Biochemist: How does a binder grip a surface that mixes greasy side chains, charges and exposed loop backbone? It has to cover the hydrocarbon without stranding polar groups that give up water. That is the problem posed by this DUF5678 domain-containing protein from Cyanophyceae, and our binder is a nanobody.

The target sequence is MSMSEISVEELAGILEKDNQWLADHYDDLIQKYPGKTVAIENGEVVAVGNDYGDVYRPFLKEKRLVMPLVVEVPHPDDRHDGVLLSFR

The starting nanobody is QVQLVESGGGLVQAGGSLRLSCAASGSISILDRMGWYRQAPGKQRELVAAINWQGLTAYADSVKGRFTISRDNAKNTVYLQMNSLKPGDTAVYYCNLLEGGALGRVHYWGQGTQVTVSS

Folding the sequences together gives this model.
């Protein structure tokens, strides 16, 4: 399927699926990647780094319809209730 | 922070055309895409058209062939050319910018511009 052929419904579905996966796996990310930035695609961590821009920027160079979901993972001590609400 | 300012809405007869503009200002770190949503009275806001950072576009089936989204990268401005307008296109149109942010994806919204299509 060419990138120009995706519907807005499919695009919205990808965004919602990523948000739901993050909500379901946020505690696992905190355990595995505390203080790191991760990129998530199709339910998998596809990149890890120390800085948001360094993780995100290489994907900008790839031909893609949708960027991976990139999130900074807090340290356990810095975690606050309600952080997951910003992903809705 | 990012601010979005829409313009170009108004009243038009069915079959007519309008061109919406949206200028983004402020600090934009990683731009993923810009787009247009619309919301008619009593309905949920729906995505109408989007253009990503590479210029690839997506359209709702209800507007394909009639609406064209375009972007001026030098000005962080997006346009929606709306042709062959129908009364069912009547809605408040919202500009949207999706930024890659530290807490995932962050949406910014304009205040909206009214489009009214009379029969």
């Amino acid at each position: 399927m060419s990138m120009s052929e995706i519907s807005v419904e499919e695009l919205a579905g990808i965004l919602e699926k990523d948000n739901q996966w993050l909500a379901d796996h946020y505690d696992d990310l905190i355990q595995k990647y505390p203080g790191k930035t991760v990129a998530i695609e199709n339910g998998e961590v596809v990149a890890v780094g120390n800085d948001y821009g360094d993780v995100y920027r290489p994907f900008l160079k790839e031909k893609r319809l949708v960027m991976p979901l990139v999130v900074e993972v807090p340290h356990p001590d810095d975690r606050h209730d309600g952080v997951l609400l910003s992903f809705r | 922070q990012v601010q979005l300012v829409e313009s170009g809405g108004g009243l038009v007869q069915a079959g007519g055309s309008l061109r919406l503009s949206c200028a983004a200002s402020g600090s934009i770190s990683i731009l993923d895409r810009m787009g247009w949503y619309r919301q008619a009275p009593g309905k949920q806001r729906e995505l109408v058209a989007a253009i990503n950072w590479q210029g690839l576009t997506a359209y709702a089936d209800s507007v394909k062939g009639r609406f064209t989204i375009s972007r001026d990268n030098a000005k962080n401005t997006v346009y929606l050319q709306m042709n062959s307008l129908k009364p069912g296109d009547t809605a408040v149109y919202y500009c949207n910018l999706l930024e890659g942010g530290a807490l995932g994806r962050v949406h910014y919204w304009g205040q909206g511009t009214q489009v009214t299509v009379s029969s």

Structural biologist: The structures and binding effects we discuss may look convincing, but all are computed rather than measured. Numbering runs sequentially along each chain, with no antibody scheme. Mutations are always in the nanobody, and each design is compared with the incumbent, the best so far.

Biochemist: What does R33D+Q54E do?

Structural biologist: It ranks far worse. In CDR1, R33 lies against the target's L11, while Q54 in CDR2 hydrogen-bonds to the backbone of target E62 and R64. The variant has no reliable pose, but carboxylates may be poorly suited to a leucine surface and to backbone carbonyls.

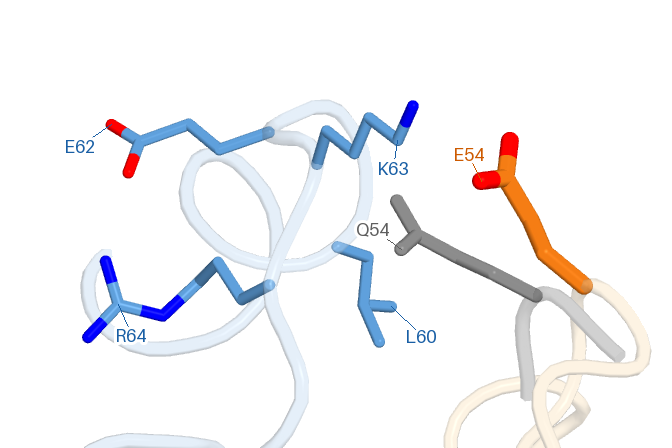
Q54E laid onto the earlier pose near target E62, K63 and R64, with the old side chain gray, the new orange and target residues blue. Each close-up shows one of several predicted models, with close polar atoms joined by dashes; the discussion ignores those that don't recur across predictions.

Biochemist: And R33K+G101D?

Structural biologist: That comes out behind in the prediction, with no trustworthy placement. Lysine keeps the charge beside target L11, while aspartate replaces a CDR3 glycine whose backbone bonds to target Y52. Either could be responsible.

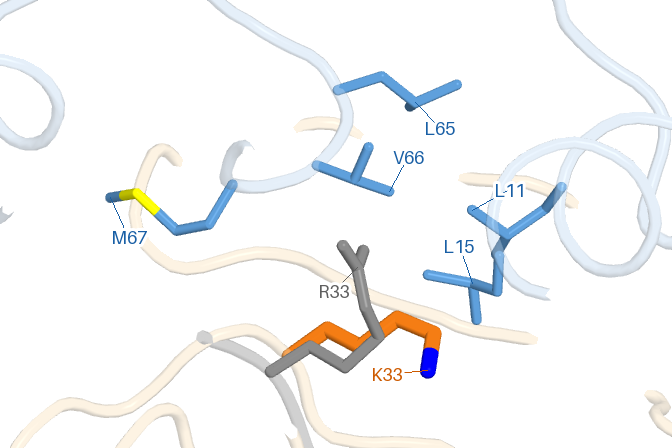
R33K near target L11, L15 and V66.

Biochemist: What about N52V+W53Q+G104Y?

Structural biologist: It underperforms in silico and cannot be docked with confidence. Valine cannot reproduce N52's hydrogen bonds to the backbone of target R64 and L65. Glutamine offers less surface than W53, which covers target L60 and R64 through M67, and tyrosine adds bulk to CDR3. Their effects cannot be separated.

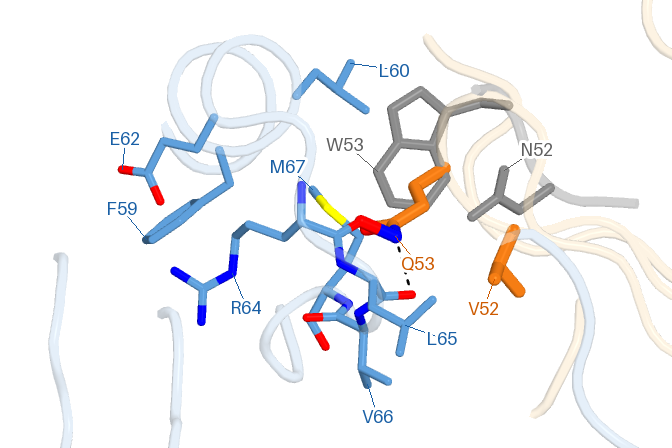
N52V and W53Q near target L60, R64 and L65.

Biochemist: How does R105F fare alone?

Structural biologist: It is expected to be a weaker binder. In CDR3, R105 rests on target L15 and L69, forms a salt bridge with D18 and bonds to the M67 backbone. The new pose is uncertain, but phenylalanine can supply neither polar interaction, which may explain the loss.

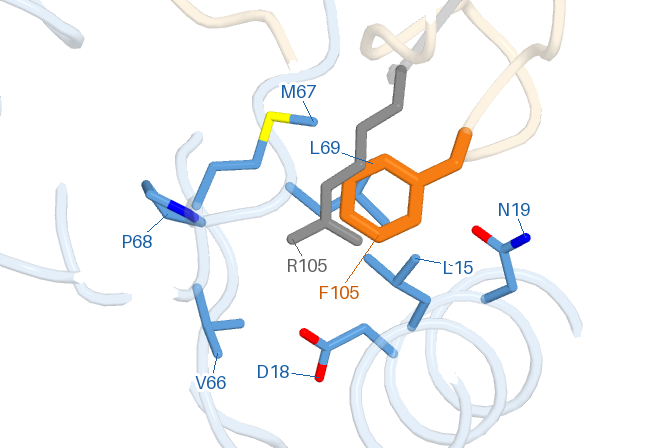
R105F near target L15, D18 and L69.

Biochemist: And G100I+L103Q+R105F?

Structural biologist: It ranks far worse, without a credible pose. Besides losing the arginine, it stiffens a glycine whose backbone bonds to target Y52 and puts a polar group where L103 meets target F87. Those additions plausibly deepen the damage.

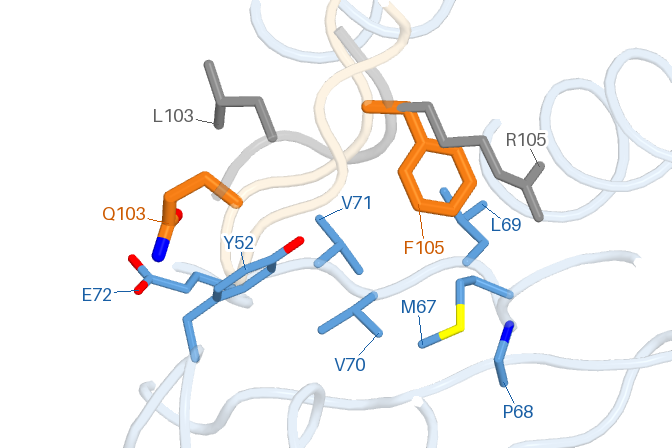
R105F and L103Q laid onto the earlier pose near target M67, L69 and V71.

Biochemist: What happens with I30M+G101Y+A102F?

Structural biologist: The combination is computed to be strongly unfavorable. I30 contacts target Y52 and Y56, and G101 and A102 make backbone hydrogen bonds to target Y52 and E72. Two large rings might crowd that close approach, though no dependable structure emerges.

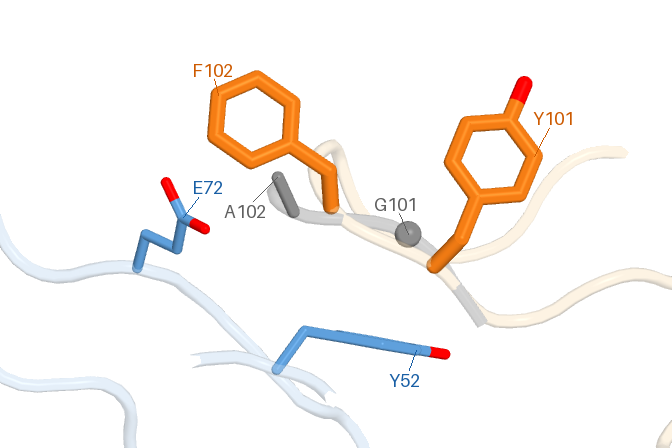
G101Y and A102F near target Y52 and E72.

Biochemist: And L56Y+A58T, in CDR2?

Structural biologist: It comes out far behind in the prediction, and its placement is unresolved. L56 only grazes target R64, and A58 brushes target I6 and V8. Such light contacts don't explain so large a drop.

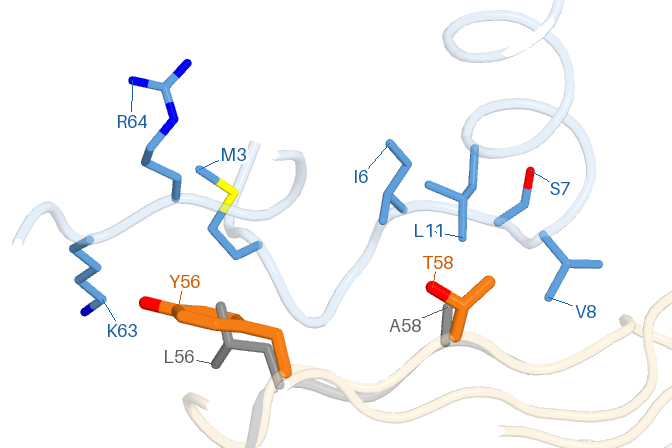
L56Y and A58T laid onto the earlier pose near target I6, V8 and R64.

Biochemist: What about L98V+R105W?

Structural biologist: It is expected to be a much stronger binder and becomes the incumbent. W105 spreads over target L15, D18, N19 and M67 through L69. The salt bridge goes, but it hydrogen-bonds to D18 and, through its backbone, to N19. Unlike phenylalanine, tryptophan combines a broad face with a donor, which may be why it suits this mixed patch. V98 meets target L15, which leucine hardly reached.

The pose also shifts: L31 gains target Y56 and L60, and L103 gains target Y26, while I30 and W53 lose some contacts. Neither mutation can take sole credit.

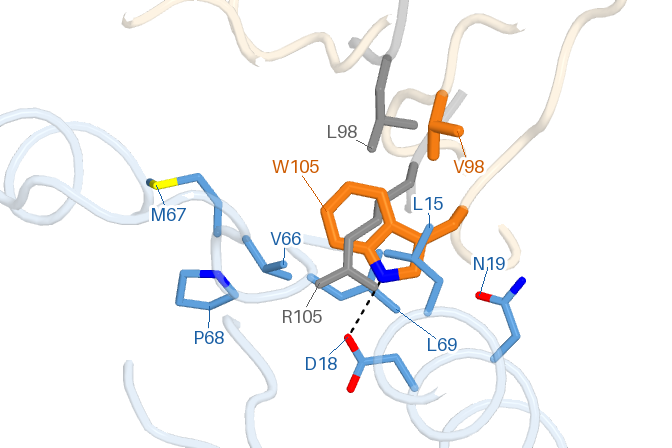
L98V and R105W near target L15, D18, N19 and L69.

Biochemist: Does T57S+Y59F change anything?

Structural biologist: It ranks about level, so the incumbent stays. These CDR2 positions skim target L65 and V8 respectively, before and after. The lost methyl and hydroxyl apparently contribute little.

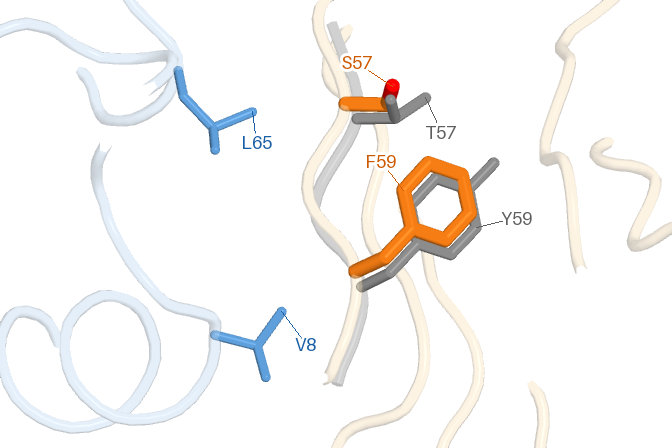
T57S and Y59F near target V8 and L65.

Biochemist: And I30W+W53Y+W105Y?

Structural biologist: It underperforms badly in silico. W30 covers more of the target, but Y53 loses hold of target L60 and M67. Y105 keeps target L15 and L69 and bonds to the M67 backbone, yet gives up D18 and N19. V98 and L103 lose their contacts too, so the gain at one edge seems not to compensate.

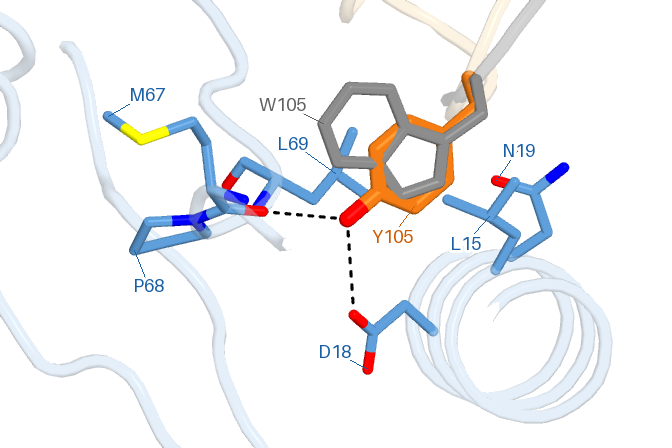
W105Y near target L15, D18, N19 and M67.

Biochemist: What does L103P do?

Structural biologist: It ranks worse. Leucine rests against the ring of target Y26, whereas proline only brushes target L22 and S86. Lost hydrophobic contact is a likely cause, although proline also constrains the loop.

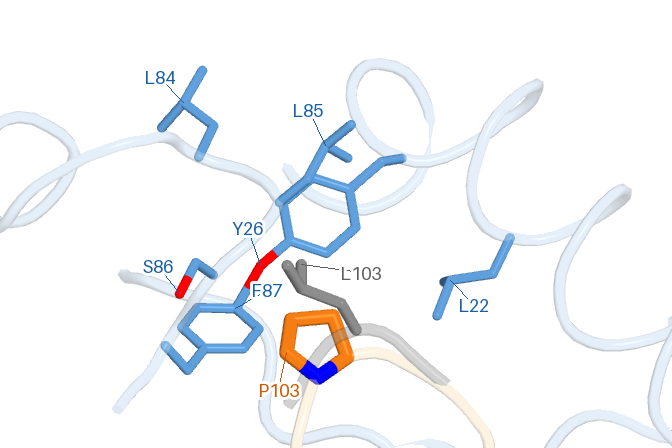
L103P near target L22, Y26 and S86.

Biochemist: And V98I?

Structural biologist: This one is computed to be unfavorable. Both residues contact target L15, so the contacts don't explain it. Perhaps there is little room for an extra carbon.

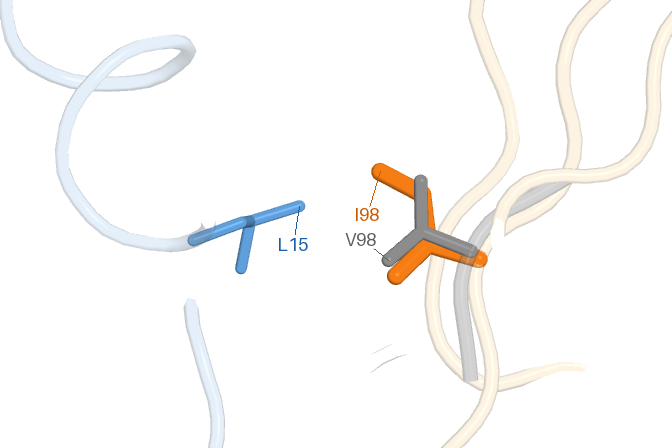
V98I beside target L15.

Biochemist: How about R33I?

Structural biologist: It comes out ahead in the prediction and is the new incumbent. Arginine lay against target L11, while isoleucine contacts target V66. Removing a charge from these greasy surroundings probably helps, even though W105 loses touch with target M67 and P68.

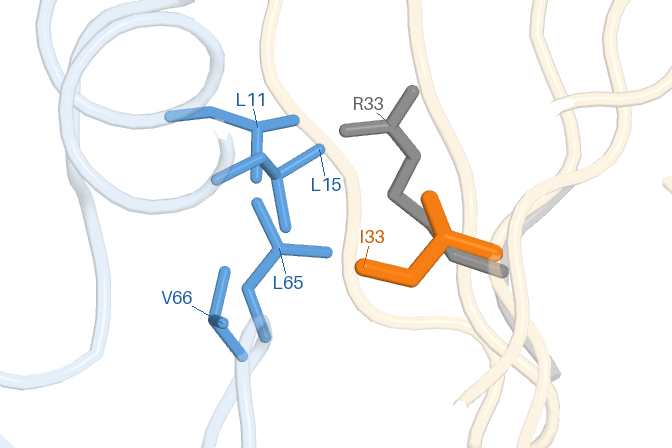
R33I near target L11, L65 and V66.

Biochemist: Then I33V+L56S?

Structural biologist: It is expected to be a far weaker binder, with no convincing pose. Valine trims the side chain facing target V66. L56 now lies along target K63, R64 and L65, and a small, polar serine would probably cover that stretch poorly.

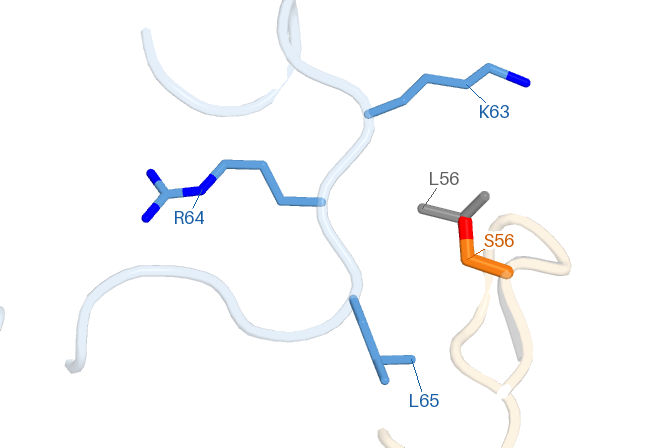
L56S laid onto the earlier pose near target K63, R64 and L65.

Biochemist: And I33L+W53S?

Structural biologist: It roughly ties in silico and is not kept. L33 trades target V66 for L11 and L65. S53 loses target L60, while I30, L31 and W105 each gain a contact. Either W53 matters little in this pose, or those gains offset its loss.

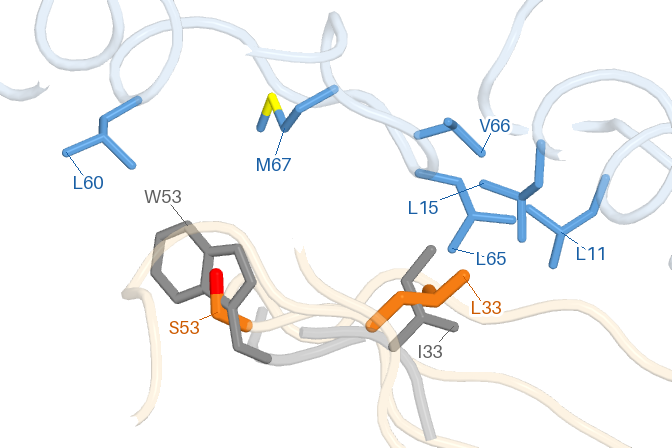
I33L and W53S near target L11, L60 and L65.

Biochemist: What of T57R+G100N+G104R?

Structural biologist: That ranks worse. N100 gains hydrogen bonds to target Y52 and the backbone of P68 and V70, but R57 finds no lasting partner and R104 makes only glancing contacts. The added bonds don't explain the result; shedding water from the new polar groups may cost more than it returns.

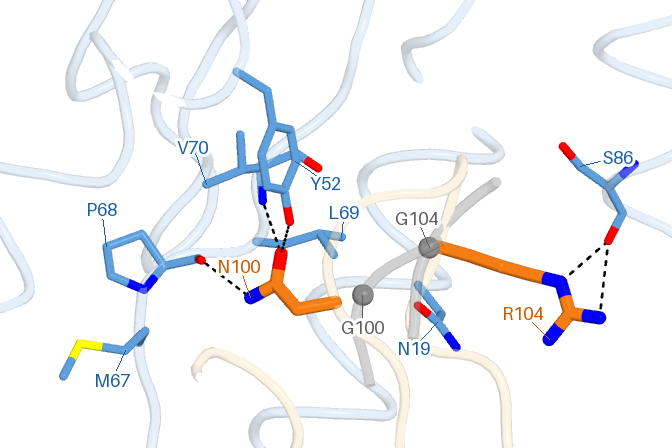
G100N and G104R near target N19, Y52, P68 and V70.

Biochemist: And I33F+L56Q+W105M?

Structural biologist: It falls far behind in the prediction and has no reliable placement. It puts a ring beside target V66, makes position 56 polar, and removes the indole that bonds to target D18. Any of these could hurt.

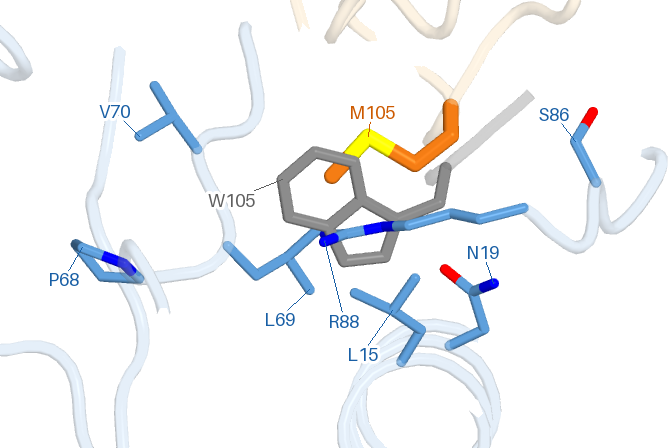
W105M near target L15, N19 and L69.

Biochemist: How does I33V+L56V compare?

Structural biologist: It is computed to be about neutral, leaving the incumbent in place. V33 contacts target L65 instead of V66, and V56 retains target K63, R64 and L65. This design differs from I33V+L56S only at position 56, which pins that drop on serine and suggests a need for hydrophobic contact there.

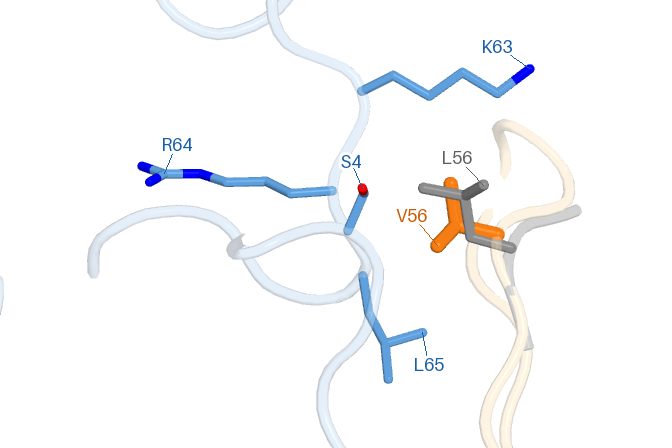
L56V near target K63, R64 and L65.

Biochemist: What about E99Q+G100P+A102P?

Structural biologist: It outperforms the incumbent in silico and replaces it. Position 99 has no persistent target contact either way, and the prolines only brush target L69, V70, V71 and Y26. Elsewhere, I30 gains target Y56, and L31 gains target M67 and V70. A stiffer CDR3 or the lost negative charge might help, but neither is isolated.

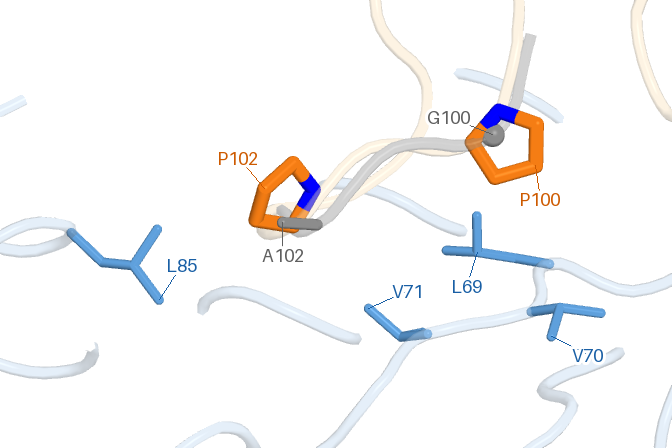
G100P and A102P near target L69, V70 and V71.

Biochemist: Which design is best overall?

Structural biologist: That last one, carrying R33I+L98V+E99Q+G100P+A102P+R105W. It ranks far better than the start, and its predicted interface is confident.

Its sequence is QVQLVESGGGLVQAGGSLRLSCAASGSISILDIMGWYRQAPGKQRELVAAINWQGLTAYADSVKGRFTISRDNAKNTVYLQMNSLKPGDTAVYYCNLVQPGPLGWVHYWGQGTQVTVSS

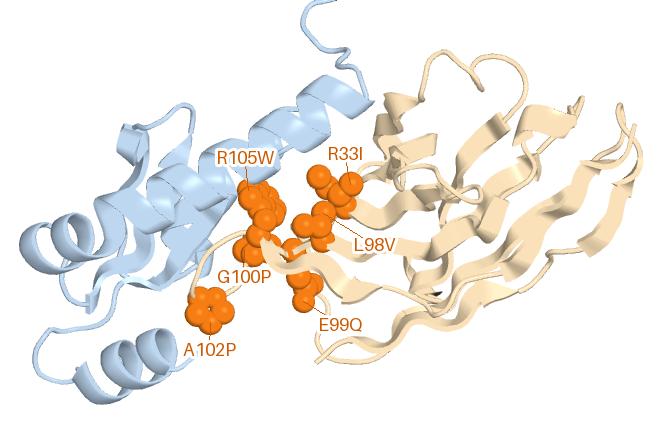
The final complex, with the target pale blue, the binder pale orange and side chains that differ from the start as orange spheres.

Biochemist: So what does this target want from a binder?

Structural biologist: The predictions favor broad hydrophobic coverage with a few well-placed hydrogen bonds. On the nanobody, they favor tryptophan at 105, spanning target L15 and L69 while bonding to D18 and N19, together with valine at 98. Aliphatic side chains suit 33, near target L11 and V66, and 56, along target K63 to L65. Leucine suits 103, against target Y26.

I30 and L31 cover target Y56, framework L47 meets target V8 and L11, and the amides of N52 and Q54 bond to the target's loop backbone, though none is tested alone. Prolines at 100 and 102 are favored as a package with Q99.

The predictions argue against arginine at 33, serine at 56, isoleucine at 98 and proline at 103, and no design with phenylalanine, tyrosine or methionine at 105 comes out ahead. Extra contacts alone do not ensure a better ranking.